The target was the ribosome assembly RNA-binding protein YhbY from a Marinimicrobia bacterium, or possibly one domain of it.

Target sequence: MNNLSSSERKYLRSQAHHLEPVVLIGKNGIKDGTIESINKVLQTRGLIKIKFREFKDEKLNLSEKIAKITHSEIVGIIGHTLILFRQNPDSEKQQIHFPAKK

Its site combined a strand, a helix and nearby loops, which a 64-residue minibinder met with its second and third helices and adjoining loops.

Starting binder: GPEDDEDLNLAEYAGLTDEVLDTLIAFDKSEEASDPEERAELDRIIRRLERVKRRFAALRAAAQ

Target V22, L24 and V41 offered hydrophobic surface, while target E20, K31, K40, R45, K51 and R53 supplied charges. All structures and binding effects here, however plausible, were computed rather than measured.

## Variant 1: E19D and F27Y

Think of E19D with F27Y as a large predicted upgrade over the starting binder. Both mutations lay in helix 2, where D19 kept the salt bridge to target K40. F27 had rested against target G33 and T34; Y27 also reached target V23, K31 and S37, and hydrogen-bonded to target T34 and the target's L24 backbone. Adding a hydroxyl plausibly anchored the ring, although neither mutation was tested alone. This variant became the current lead, the base and comparison for further mutations.

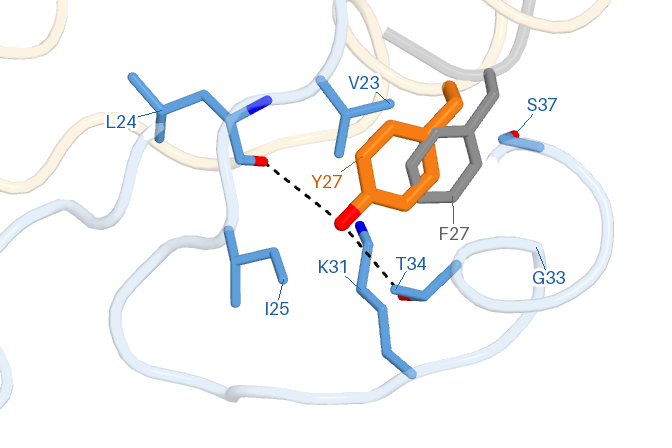
F27Y, with the old side chain gray, the new one orange, and target V23, L24, I25, K31, G33, T34 and S37 blue. Throughout, dashed lines are the polar contacts of just the one model drawn; the description keeps to bonds found in a majority of the models.

## Variant 2: R48N

For R48N, the predicted binding call was about unchanged relative to the current lead. In helix 3, R48 had leaned on target E20, whereas the shorter asparagine found no lasting partner. That contact therefore seemed dispensable. The mutation was not kept.

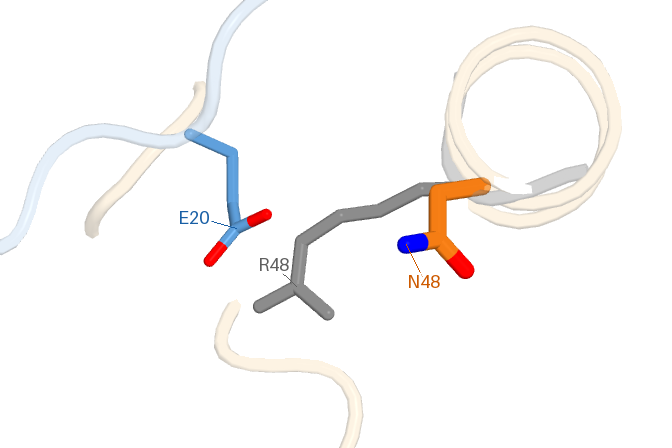
R48N beside target E20.

## Variant 3: E12I

Binding-wise, the E12I variant was modelled as essentially unchanged. Like glutamate, isoleucine at this loop position touched target L19 and bonded through its backbone to target R45; it also met target E20. A backbone hydrogen bond can survive a side-chain swap, which may explain the tolerance. The current lead kept E12.

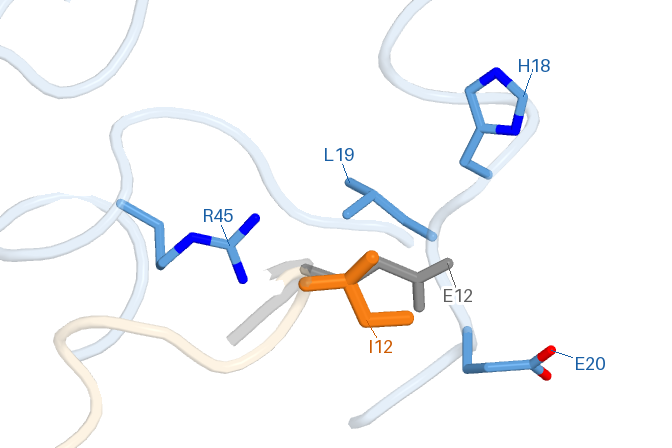
E12I with target H18, L19, E20 and R45.

## Variant 4: R48Y

The computed result for R48Y was much weaker binding. Tyrosine lay against target E20 as arginine had, but binder Y27 lost target S37, and binder E31 lost its packing with target K31. Since asparagine had been tolerated, the bulky ring was a likelier problem than the missing charge. R48 stayed.

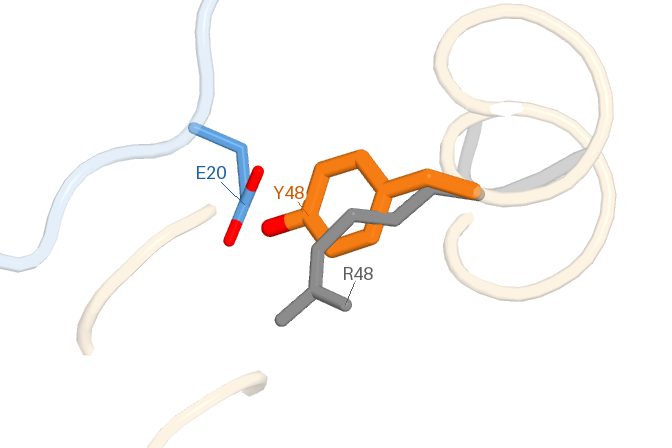
R48Y beside target E20.

## Variant 5: E38H

Predicted affinity following E38H turned out far lower. In helix 3, E38 had contacted target L24 and formed a salt bridge with target R53; histidine retained only the packing against that arginine. A mostly neutral ring probably made a poor substitute for a carboxylate beside a positive charge. E38 was retained.

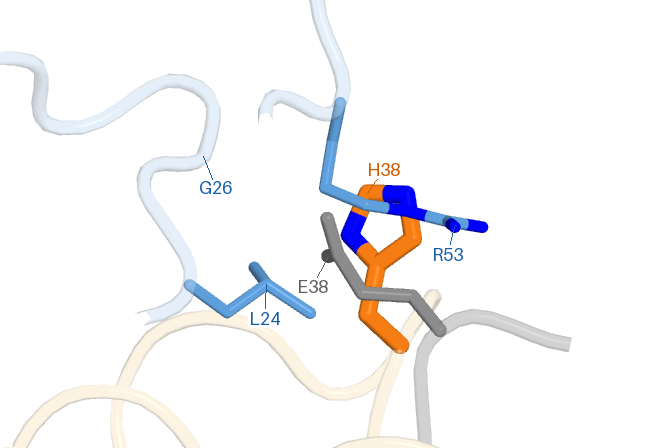
E38H with target L24, G26 and R53.

## Variant 6: L24I and I45T

The predicted affinity class for L24I with I45T was severely compromised. Binder L24 in helix 2 had covered target V22 and V41, and I45 in helix 3 had covered target V22 and L24. The variant could not be placed reliably, leaving its contacts unknown. Altered branching and a smaller, polar threonine may have spoiled the hydrophobic fit. Both were discarded.

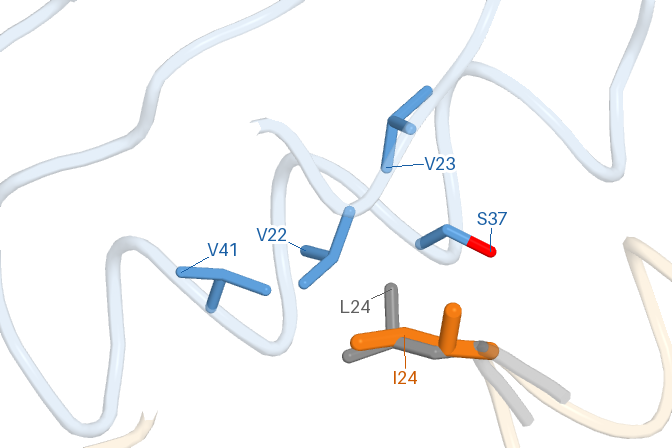
Binder L24I with target V22, V23, S37 and V41.

## Variant 7: E12R

Think of E12R as a large downgrade to predicted binding. Arginine traded target L19 for a salt bridge with target E20 and packing and hydrogen bonding with target H18. Meanwhile, binder R48 and E31 stopped packing against target E20 and K31, respectively. The contacts did not clearly explain the drop, a reminder that a new salt bridge guarantees nothing. E12 remained.

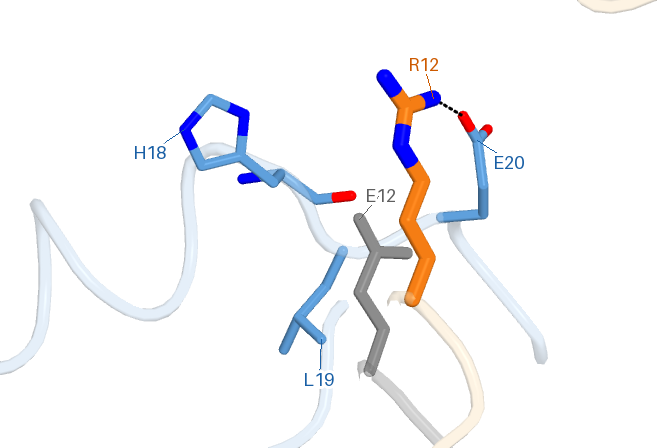
E12R with target H18, L19 and E20.

## Variant 8: A14G and D28Y

For A14G with D28Y, the computed binding call was greatly weakened. Loop residue A14 had only grazed target R45 and Q95, while G14 bonded through its backbone to that arginine. In helix 2, Y28 kept aspartate's bond to the target's L24 backbone, packed against that leucine and also bonded to the target's V22 backbone. However, binder E12 lost target L19 and R45. Glycine's flexibility or tyrosine's bulk could have been responsible, and neither was kept.

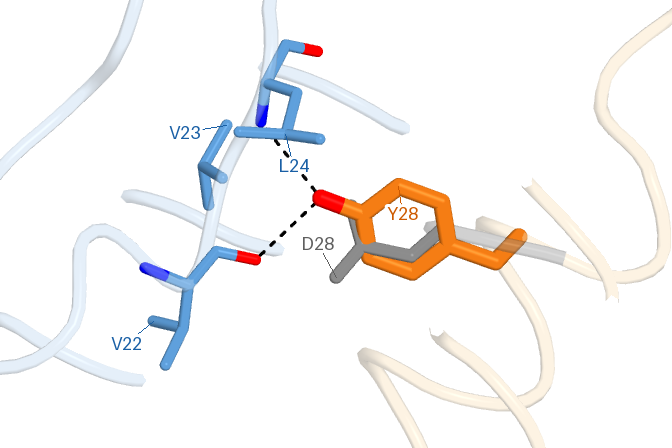
D28Y with target V22, V23 and L24.

## Variant 9: E31Q and R44F

Binding-wise, the variant with E31Q and R44F was predicted to be badly impaired. Loop residue 31 left target K31 and the target's G26 backbone to bond with the target's L24 backbone, which binder Y27 and D28 both released. In helix 3, F44 forfeited arginine's salt bridge to target E20. Competition for the strand or the lost charge pair may have mattered. The pair was dropped.

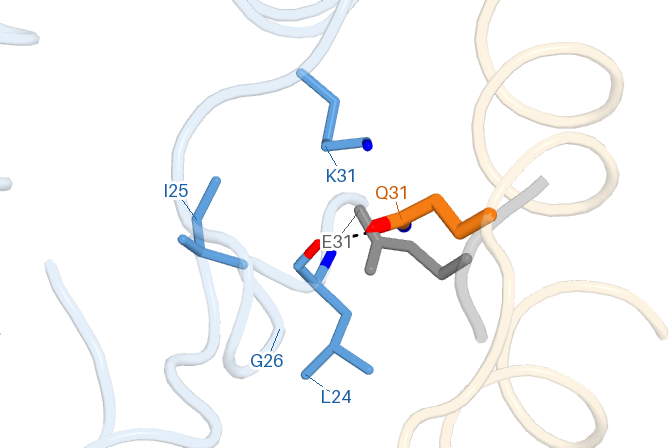
E31Q with target L24, I25, G26 and K31.

## Variant 10: E38D and L49V

Modelled affinity following E38D and L49V turned out much lower. Both shortened helix 3 side chains: E38 had reached target L24 and R53, and L49 had reached target V22. No trustworthy binding arrangement emerged, so lost reach was only a possible explanation. Neither was carried forward.

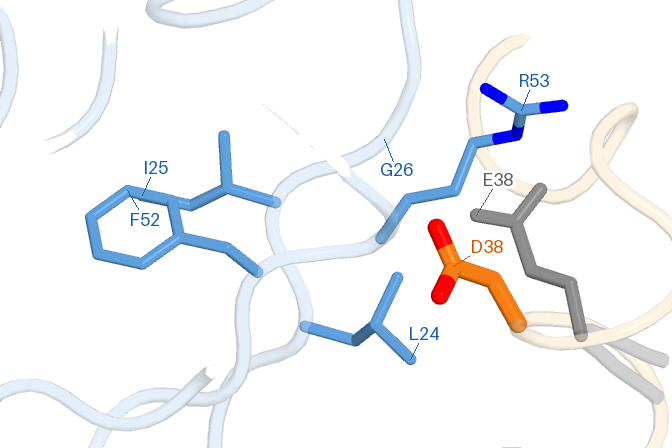
E38D, with the variant overlaid on the earlier design's pose, near target L24, I25, G26, F52 and R53.

## Variant 11: Y13Q

The predicted affinity class for Y13Q was compromised. Loop residue Y13 had merely brushed target E20, V22 and R45, and glutamine only skimmed target Q95. Such faint contacts explained little, although shifts elsewhere, including binder V20 leaving target V41, suggested that the ring helped position the binder. Y13 stayed.

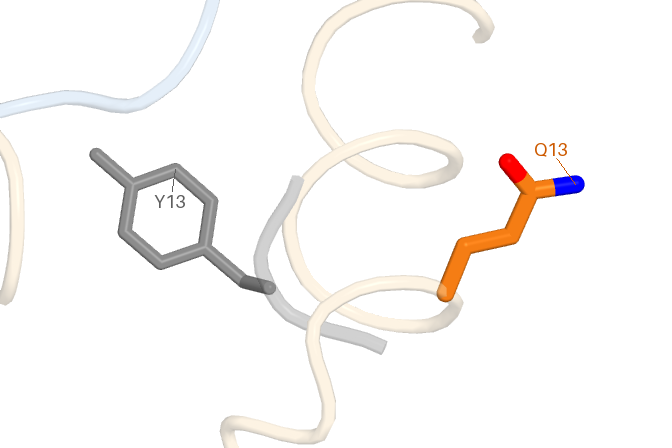
Y13Q, with the old binder overlaid on the new pose and no target residue close enough to draw.

## Variant 12: E12R and D19E

Think of E12R with D19E as a steep predicted downgrade. R12 again exchanged target L19 for target H18 and E20, while position 19 lost its salt bridge to target K40. E12R had fared poorly alone, so the cost of restoring glutamate at 19, if any, remained unclear. The current lead stood.

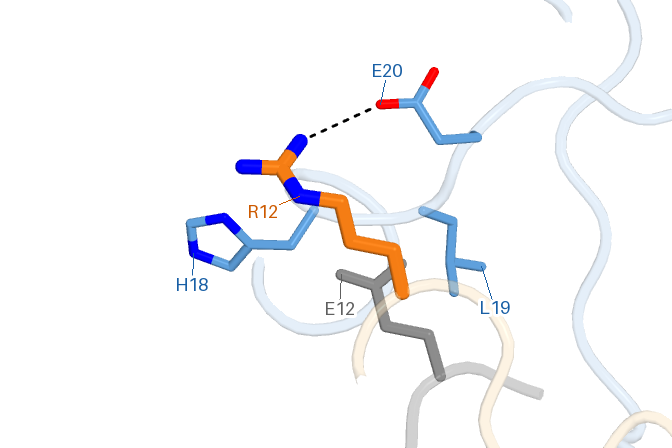
E12R near target H18, L19 and E20.

## Variant 13: Y13D and T23E

For Y13D with T23E, the modelled binding call was sharply weakened. D13 made no stable target contact. In helix 2, T23 had touched target S37 and hydrogen-bonded to target K40; E23 instead formed a salt bridge with that lysine, while binder D19 and V20 lost hold of it. The acids may have competed, or the missing ring may have mattered. Both mutations were set aside.

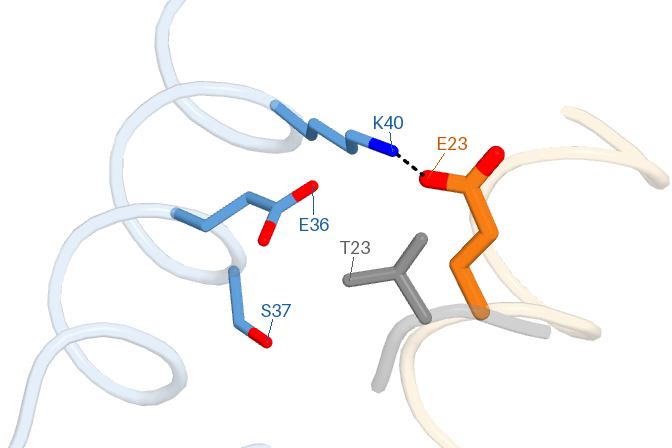
T23E with target E36, S37 and K40.

## Variant 14: E41Q

Binding-wise, the E41Q variant was predicted to be about unchanged. In helix 3, E41 had packed against target L24 and paired with the charge of target K51, whereas glutamine scarcely reached either. That salt bridge apparently contributed little, as is common where water competes for charges. E41 was retained.

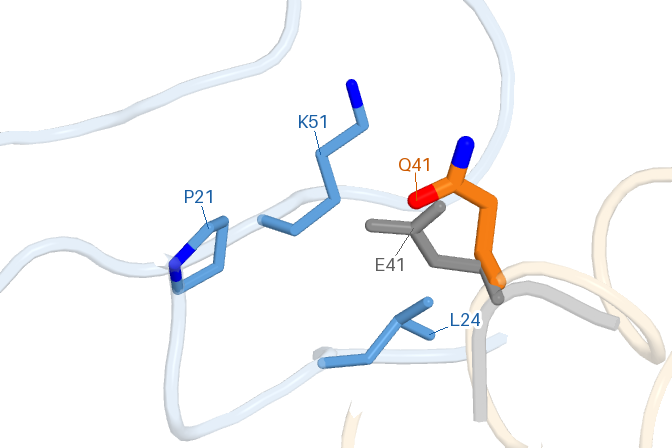
E41Q with target P21, L24 and K51.

## Variant 15: Y13D and E41Q

The computed result for Y13D with E41Q was much weaker binding. D13 lost tyrosine's light contacts, Q41 merely rested against target K51, and binder T23 lost its hydrogen bond to target K40. Because E41Q alone had been neutral, Y13D was the likelier cause, consistent with Y13Q. Neither was adopted.

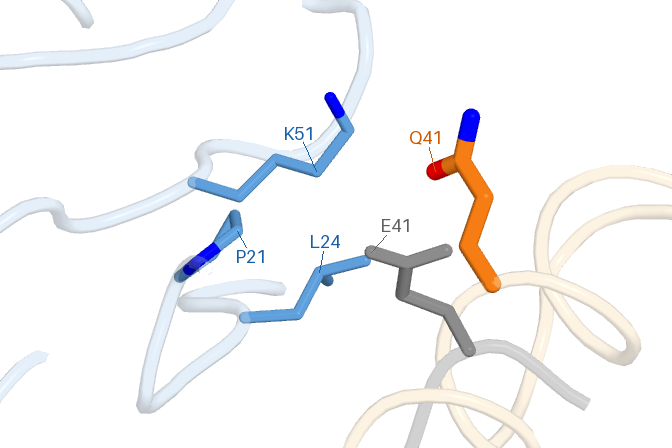
E41Q near target P21, L24 and K51.

## Variant 16: L16F

Predicted affinity following L16F turned out higher. This loop leucine had only grazed target V41, T44 and R45, whereas phenylalanine settled against target V41 and R45. Binder T23 and L24 also gained target E36 and S37, respectively. The larger ring probably filled space along the target helix. This variant became the current lead.

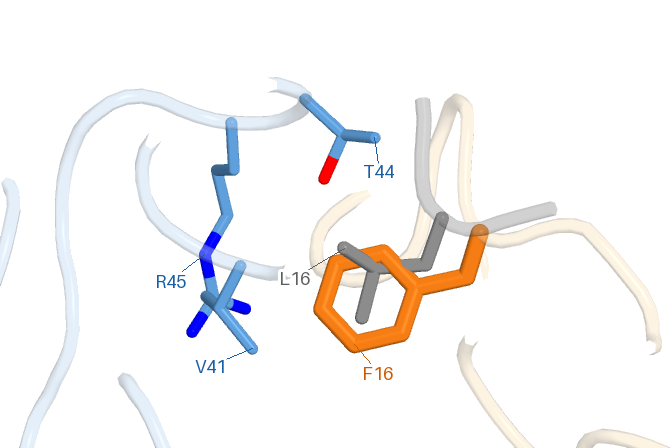
L16F with target V41, T44 and R45.

## Variant 17: D28N

The predicted affinity class for D28N was improved. Aspartate had hydrogen-bonded to the target's L24 backbone; asparagine bonded to the target backbone at both V22 and L24. An amide donates as well as accepts hydrogen bonds, which likely suited the exposed strand without tyrosine's bulk. D28N was kept.

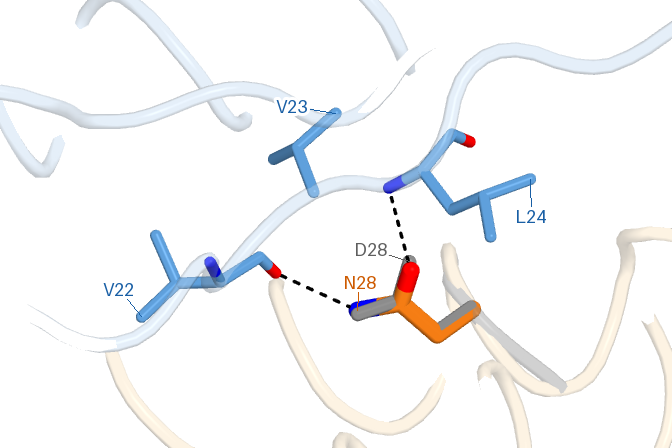
D28N with target V22, V23 and L24.

## What the predictions favored

The best design carried L16F, E19D, F27Y and D28N, and was predicted to bind far better than the start, with a confidently modelled interface.

Final binder: GPEDDEDLNLAEYAGFTDDVLDTLIAYNKSEEASDPEERAELDRIIRRLERVKRRFAALRAAAQ

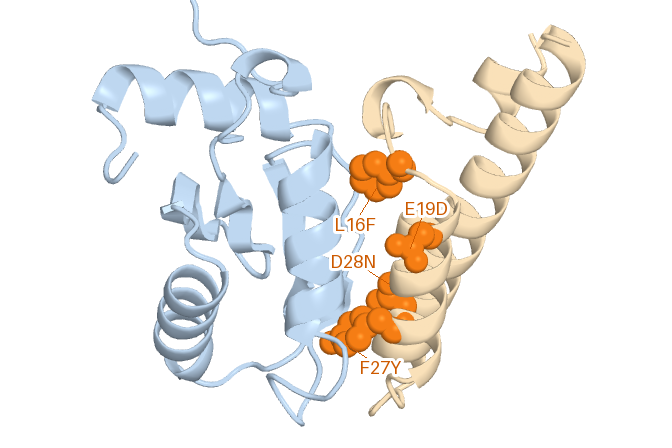
The final complex, with the target pale blue, the binder pale orange and side chains differing from the start as orange spheres.

Along the target strand, the predictions favored binder side chains that hydrogen-bonded to backbone: a compact amide at 28 and tyrosine at 27, although the latter's gain was never separated from E19D. Along the target helix, they favored phenylalanine at binder position 16, with binder D19 and T23 engaging target K40. Hydrophobic binder L24, L42 and I45 covered the patch formed by target V22, L24 and V41, and glutamate was preferred at binder position 38, beside target R53.

The binder's charges at 41 and 48 appeared individually dispensable. The predictions argued against arginine at 12, tyrosine at 48, histidine at 38 and replacing binder Y13. More tentatively, since the evidence came from paired mutations, they also disfavored trimming the hydrophobic side chains or adding polar groups that competed for partners already engaged.